# A nanobody interface with a Lactobacillaceae DUF2969 protein

The target is a small DUF2969 domain-containing protein from Lactobacillaceae. Its binding site combines an exposed strand edge, a hydrophobic patch and an acidic loop.

Target sequence: MNLSKFDRQARGKIVFDDGQVLIGKIVDYTSSLDNDDEGAYLTIIPESGDLEGEYVECPENEVKFAEYLE

Starting nanobody (VHH) sequence: EVQLVESGGGLVQPGGSLRLSCAASGRIDSSYAMAWFRQAPGQEREFVAGIDLSNGIILYADSVRGRFTNSRDNSKNTLYLQMNSLRAEDTAVYYCAAARSLSTKASGLLDEVVYWGQGTLVTVSS

The two are predicted to dock like this:
């Protein structure tokens, strides 16, 4: 899924192809070009769980669906 | 049993780049995470970067975020660490590891590691 539209810092939800879910603050999108052609990703700071408070990079090609939650 | 073999270490000037590789000798279950740790002389091993093999999420230590890129090939048998804008404080032995999870709570990822590589030395010096 193309995630380039998630370029604002706001609360969001990311659902992965394997059914895992992260909810937290979406903080940045990095294009494949800016990632040395290693693929594009969306950065989220989860609000709960084992990764709470960490900057988590979610590869665009592993994301089934994402949305802002406001 | 899995053996992890790191390569790509060497001597580089500040501001330079290196790419580390970690080859796995066996199949690593996709429920595992793979990670890079480093240890400077007189210091404890510290987490650098990790990737969850099930959903591809990537985690970086604050000191390297924006400078290092963690990735893997399509076979998932090789983990890479692209290190850019290297600094003297990045000098360390870098270890590849396989861990049960990317949990950062309490004692952190070190308690979750199941397999360690032998390490590859990175020296950043003028």
């Amino acid at each position: 899924m193309n995630l380039s539209k998630f370029d604002r810092q706001a609360r969001g939800k990311i659902v992965f192809d394997d059914g895992q879910v992260l909810i937290g603050k979406i903080v940045d999108y990095t294009s494949s070009l800016d990632n040395d052609d290693e693929g594009a990703y969306l950065t989220i700071i989860p609000e709960s769980g084992d990764l709470e408070g960490e900057y988590v990079e979610c590869p665009e090609n592993e994301v089934k669906f994402a949305e802002y939650l406001e | 049993e899995v053996q992890l073999v790191e390569s790509g270490g060497g001597l580089v000037q500040p501001g330079g780049s290196l790419r580390l590789s970690c080859a796995a000798s066996g199949r690593i279950d996709s429920s595992y995470a793979m990670a890079w740790f480093r240890q400077a002389p007189g210091q404890e091993r510290e987490f650098v970067a990790g990737i969850d093999l099930s959903n591809g999420i990537i985690l970086y230590a604050d000191s390297v975020r924006g400078r290092f890129t963690n990735s893997r090939d399509n076979s998932k048998n090789t983990l890479y660490l692209q290190m850019n804008s290297l600094r003297a404080e990045d000098t360390a032995v870098y270890y590849c590891a396989a861990a049960r999870s990317l949990s950062t709570k309490a004692s952190g990822l070190l308690d979750e590691v199941v397999y360690w590589g032998q390490g590859t030395l990175v020296t950043v010096s003028s």

All structures and outcomes here come from computation, not laboratory measurement. Residues are numbered sequentially along each chain, rather than by an antibody scheme.

In the starting model, binder I58 in CDR2 pairs its backbone with target E57. On either side, binder I57 lies against target F16 and V56, and binder L59 against target L51 and V56. Binder S54 and N55 hydrogen-bond to target Q20, while CDR3 meets the target's acidic loop at D50, E52 and E54. Framework residues Y60, R65, T69 and R72 contact target E57, Y55, E38 and E62, respectively.

Each design mutates the current lead, initially this nanobody, and is compared with it.

## CDR3 and the acidic loop

The CDR3 mutation K105->R gives a far poorer predicted binder. The original lysine rests against target D50 and forms a salt bridge with E52, whereas the arginine design cannot be placed with confidence. Arginine keeps the positive charge, so charge alone appears insufficient here.

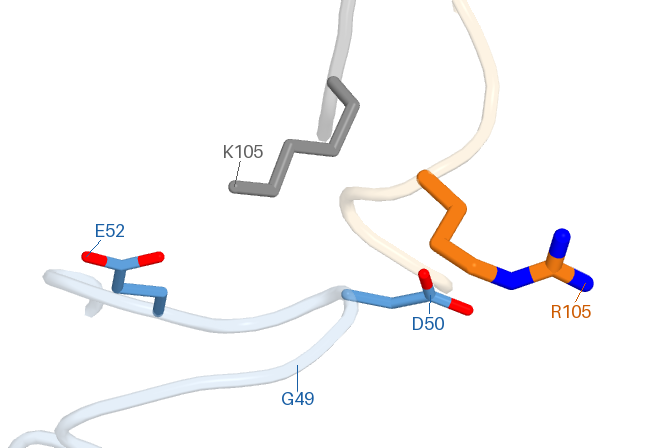
K105->R is overlaid on the earlier pose near target G49, D50 and E52, with the old side chain gray, the new one orange and target residues blue. Here and below, any dashes link polar atoms that lie close in one sampled model; a bond that most other predictions lack is treated as absent in the text.

With S103->G, also in CDR3, the design is a poorer predicted binder. The serine only grazes target D50, yet the pose becomes uncertain without it. Glycine may make the loop more flexible and less able to hold its shape.

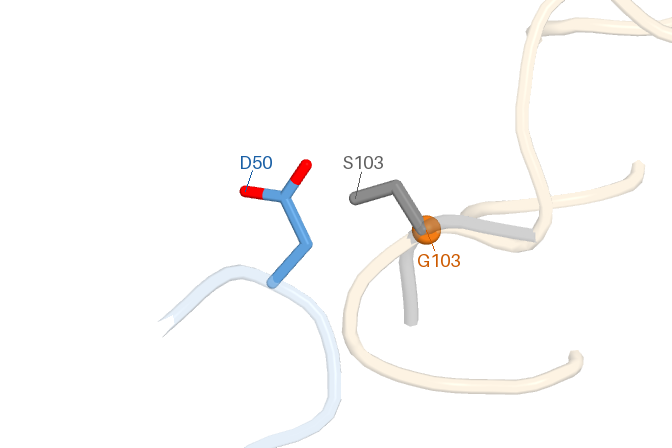
S103->G is shown beside target D50.

K105->I makes the nanobody a much poorer predicted binder. Isoleucine is branched and uncharged, so it cannot reproduce the salt bridge to target E52, and no reliable pose emerges. Since arginine also fares badly, the lost charge is not an adequate explanation.

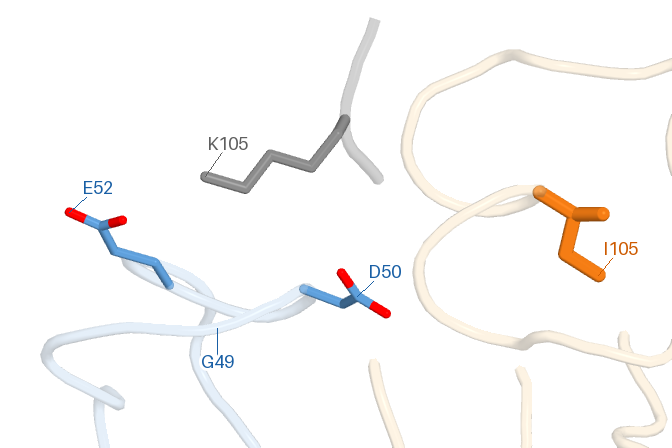
K105->I is overlaid on the earlier pose near target G49, D50 and E52.

## The CDR2 strand and neighbouring CDR3

Combining N55->Y in CDR2 with K105->V in CDR3 yields a far poorer predicted binder. The asparagine sits against target F16 and hydrogen-bonds to Q20, an arrangement that a bulky tyrosine may not fit. Valine, meanwhile, cannot form a salt bridge with target E52. The new pose is uncertain, and the two effects cannot be separated.

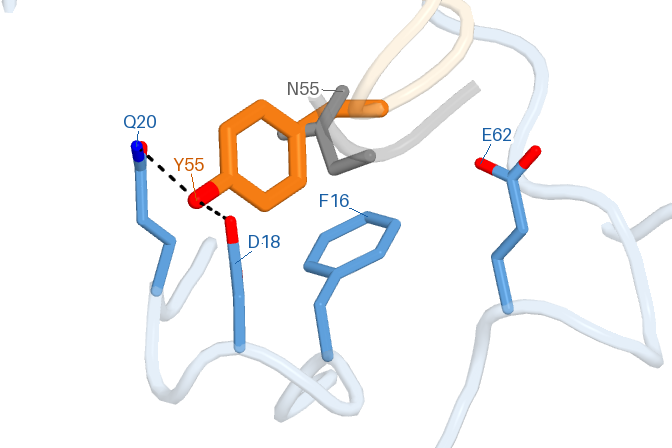
N55->Y is shown with target F16, D18, Q20 and E62.

The CDR2 pair G56->E and I58->K also produces a much poorer predicted binder. Binder G56 lightly contacts target E57, P59 and E62, while I58 supplies the backbone pairing. A glutamate could crowd this spot and repel the two target acids, but there is no dependable pose to support that reading, and neither mutation is tested alone.

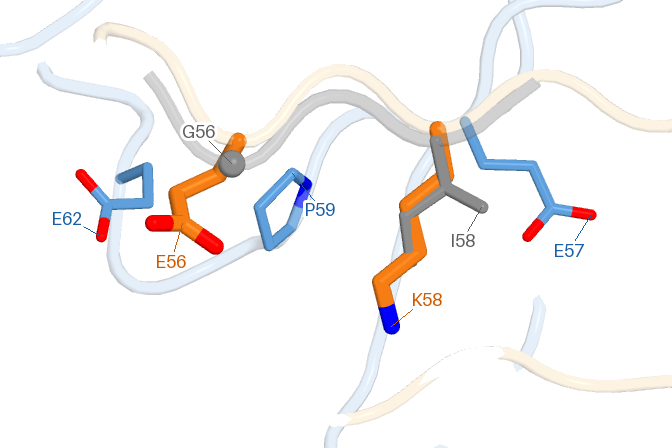
G56->E and I58->K are superimposed on the earlier pose beside target E57, P59 and E62.

A design carrying L59->V in CDR2 and L102->W in CDR3 is a far poorer predicted binder. In the current lead, L59 covers target L51 and V56, and binder L102 just reaches the same L51. The mutant has no convincing placement. Valine may fall short of the patch, tryptophan may crowd it, or both.

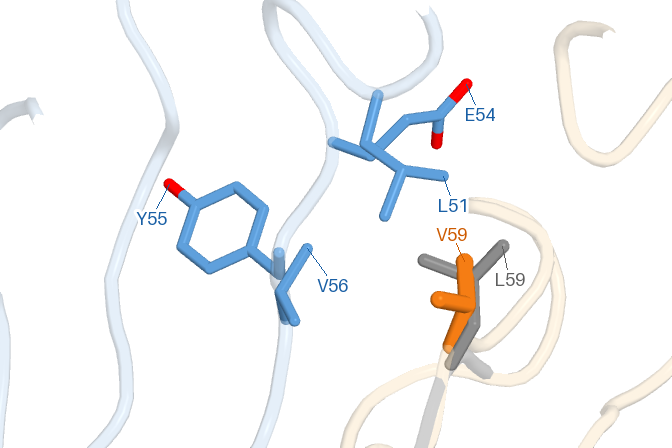
L59->V is shown with target L51, E54, Y55 and V56.

Together, N55->G and I58->T in CDR2 give a much poorer predicted binder, whose position on the target is unresolved. Glycine removes the side chain that meets target F16 and Q20. Threonine could in principle keep the backbone bond to target E57, although its own contribution is unknown.

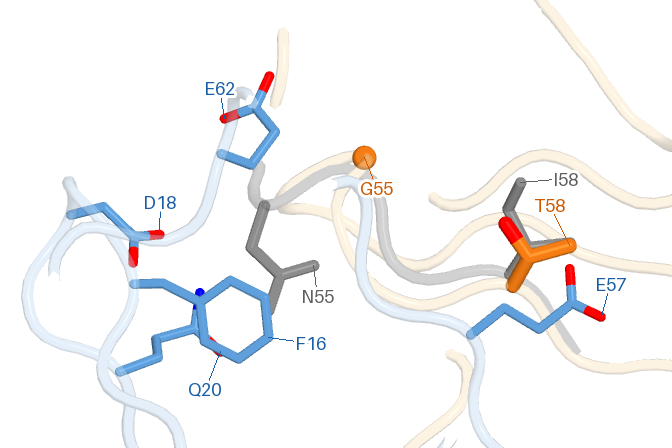
N55->G and I58->T are overlaid on the earlier pose near target F16, D18, Q20, E57 and E62.

When G56->I in CDR2 accompanies T104->R in CDR3, the result is a far poorer predicted binder. Isoleucine adds bulk where glycine skims target E57, P59 and E62. Arginine replaces a compact threonine that lies against target E54 and hydrogen-bonds to it. Crowding at either position is plausible, but the complex is too uncertain to show it.

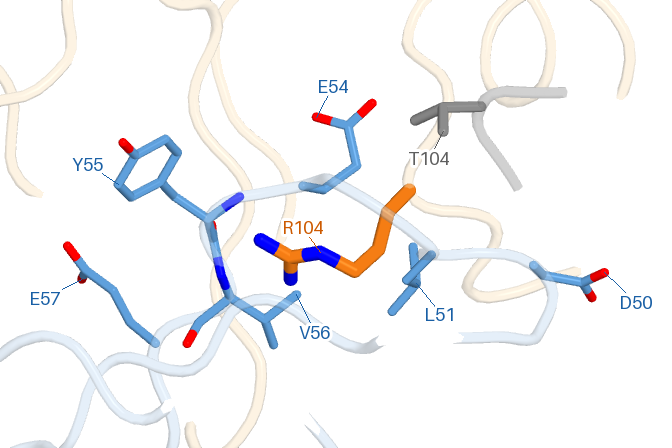
T104->R is superimposed on the earlier pose with target D50, L51, E54, Y55, V56 and E57.

Introducing I57->K in CDR2 and T104->K in CDR3 likewise makes a much poorer predicted binder, with no trustworthy pose. One lysine puts a charge where isoleucine covers hydrophobic target F16 and V56. The other replaces the threonine bonded to target E54. An acidic target apparently does not reward positive charge at just any position.

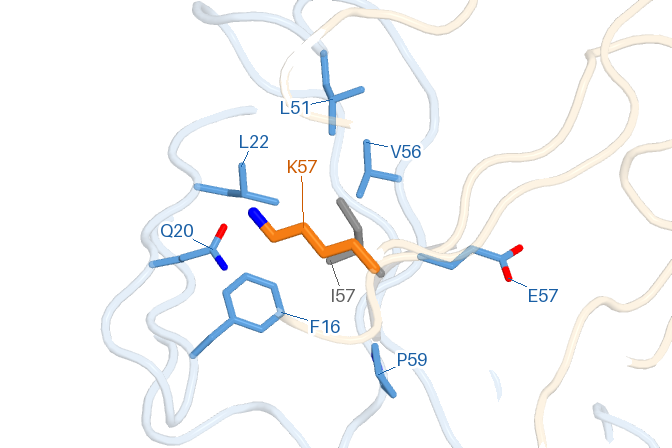
I57->K is overlaid on the earlier pose among target residues including F16, L22, L51 and V56.

Pairing I58->K in CDR2 with K105->L in CDR3 gives a better predicted binder, which becomes the current lead. Binder K58 keeps the backbone hydrogen bond to target E57. L105 makes no persistent contact, giving up target D50 and E52, and binder T104 no longer rests against target E54.

These contacts do not explain the gain. K58 may suit the acidic surroundings, although no salt bridge appears and neither mutation is isolated. Its acceptance here hints that G56->E was the liability in the earlier pair.

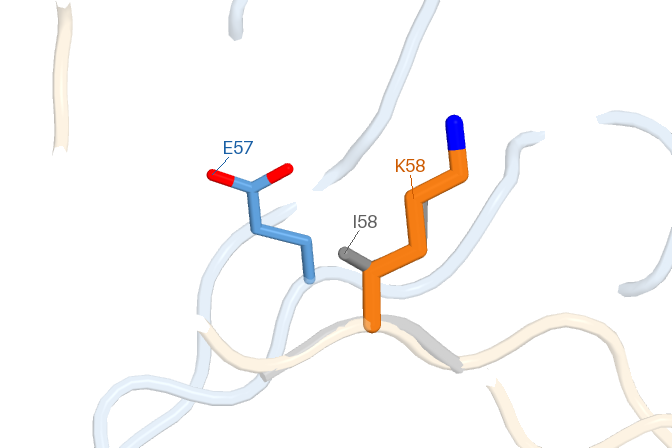
I58->K is shown beside target E57.

## In and around the CDR2 contact surface

On this new lead, K58->N results in a far poorer predicted binder. Asparagine has the same backbone groups available for pairing with target E57, yet the nanobody loses its well-defined placement. The side chain therefore seems to matter, perhaps because asparagine favors strand geometry less than lysine or isoleucine does.

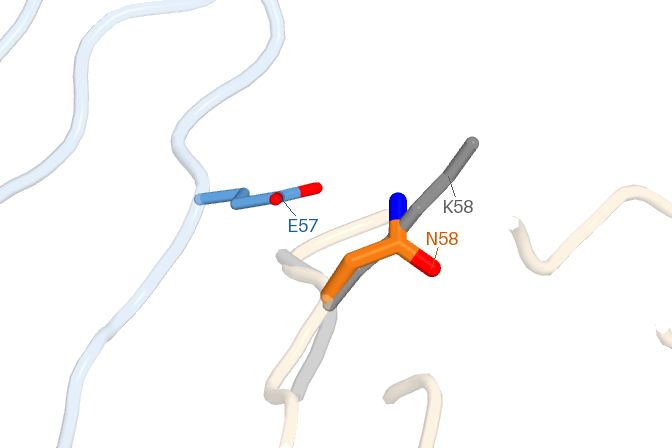
K58->N is shown beside target E57.

The CDR2 mutation D52->S makes a better predicted binder and is carried forward in the current lead. Neither aspartate nor serine contacts the target consistently, so the benefit seems indirect. Removing a negative charge may ease repulsion from the acidic target, or serine may better support the shape of CDR2.

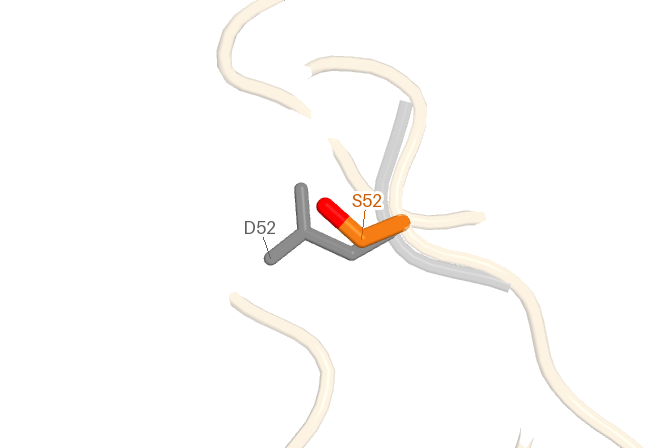
D52->S is shown on the binder, with no target residue close enough to draw.

Changing CDR2 by L59->Q leaves a much poorer predicted binder. Leucine lies against target V56, whereas glutamine instead contacts target E54 and hydrogen-bonds to it. The new polar bond apparently does not make up for the hydrophobic contact it replaces.

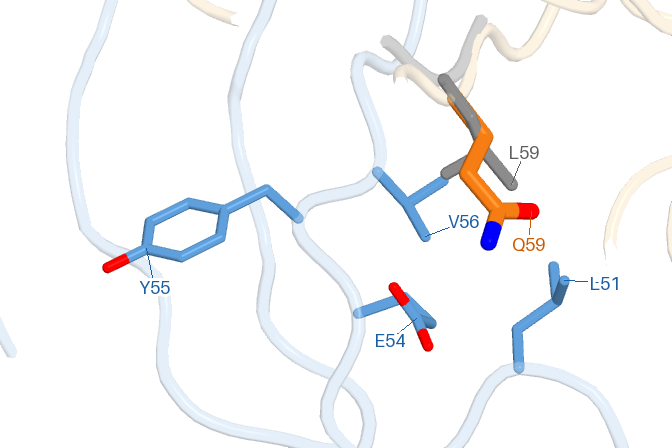
L59->Q is shown with target L51, E54, Y55 and V56.

With S54->K and N55->D in CDR2, the nanobody is a far poorer predicted binder. In the current lead, S54 hydrogen-bonds to target D18 and Q20, while binder N55 touches target F16 and also bonds to Q20. Lysine may be too long for this network, and aspartate swaps a hydrogen-bond donor for a negative charge near target D18. The resulting pose is too uncertain to distinguish these explanations.

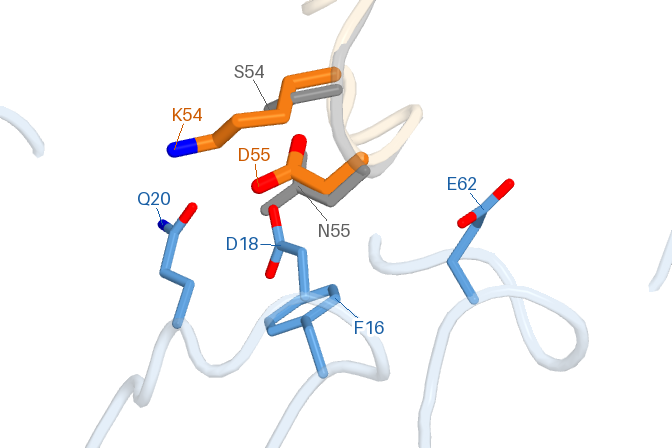
S54->K and N55->D are shown with target F16, D18, Q20 and E62.

The adjacent CDR2 mutations N55->Q and G56->D give a much poorer predicted binder that lacks a reliable placement. Glutamine retains the amide, but its extra length may misalign the contacts with target F16 and Q20. Aspartate adds bulk and negative charge where glycine brushes target E57 and P59. Either could be responsible.

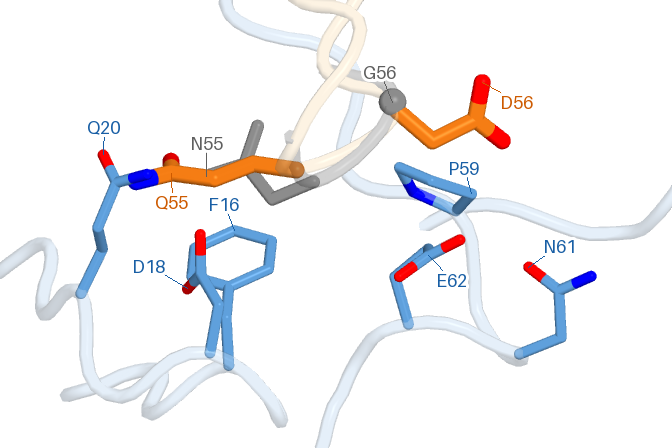
N55->Q and G56->D are overlaid on the earlier pose near target F16, D18, Q20, P59, N61 and E62.

## The acidic loop and the strand edge

The CDR3 reversion L105->K yields a comparable predicted binder, so the current lead keeps leucine. Where leucine has no lasting contact, lysine again meets target D50 and forms the salt bridge with E52. Binder L59 also regains target L51, and binder T104 recovers its packing and hydrogen bond with target E54.

More contacts thus need not mean stronger predicted binding. The result also suggests that I58->K drove the earlier paired gain, although this comparison is made with binder S52 present.

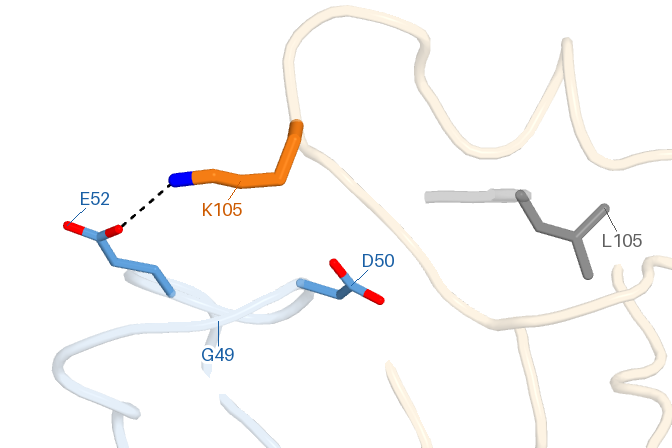
L105->K is shown near target G49, D50 and E52, with the old binder laid onto the new pose.

N55->K together with K58->V, both in CDR2, produces a far poorer predicted binder with an unresolved pose. Lysine replaces the short amide that meets target F16 and Q20. Valine suits a strand and could keep the backbone pairing, but it removes the positive charge near target E57. The loss cannot be assigned to either mutation alone.

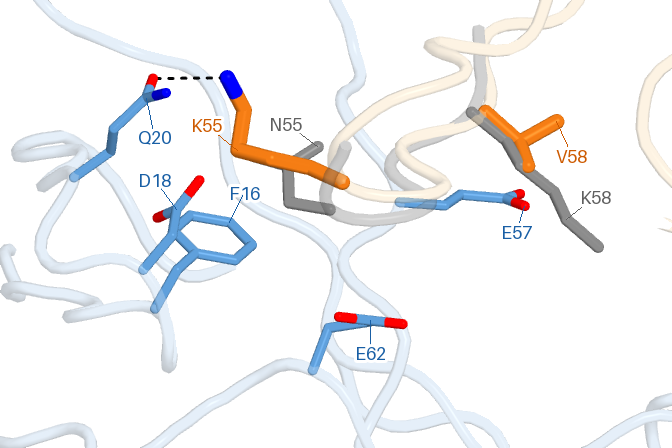
N55->K and K58->V are shown with target F16, D18, Q20, E57 and E62.

## The interface as a whole

The best design carries D52->S, I58->K and K105->L. It is a far better predicted binder than the starting nanobody, and its interface is modelled with moderate confidence.

Final nanobody sequence: EVQLVESGGGLVQPGGSLRLSCAASGRIDSSYAMAWFRQAPGQEREFVAGISLSNGIKLYADSVRGRFTNSRDNSKNTLYLQMNSLRAEDTAVYYCAAARSLSTLASGLLDEVVYWGQGTLVTVSS

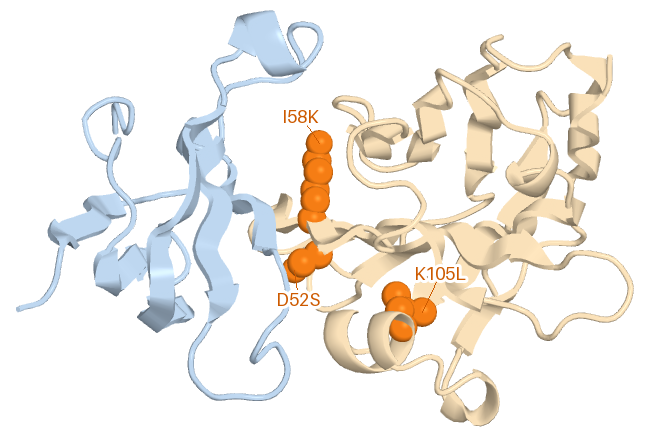
The final complex shows the target in pale blue and the binder in pale orange, with side chains that differ from the start as orange spheres.

The predictions favor an interface carried by CDR2, with binder position 58 pairing its backbone with target E57. Lysine suits that position and asparagine does not. The flanking residues appear best kept hydrophobic, with binder I57 on target F16, V56 and C58, and binder L59 on target V56. Short polar side chains serve the neighbouring patch: binder S54 bonds to target D18 and Q20, and binder N55 meets target F16 and Q20. Framework Y60 and R65 add contacts with target E57 and Y55, respectively.

Serine is favored over aspartate at binder position 52, and over glycine at position 103, where it now hydrogen-bonds to target D50. Binder position 105 accepts leucine or lysine in the final background, so its salt bridge appears optional, although arginine and isoleucine fare badly in the starting one.

The predictions argue against glutamine at binder position 59 and against adding positive charge indiscriminately. They also favor retaining binder S54, N55, G56, I57 and T104, with the caution that these positions are only ever changed alongside another mutation.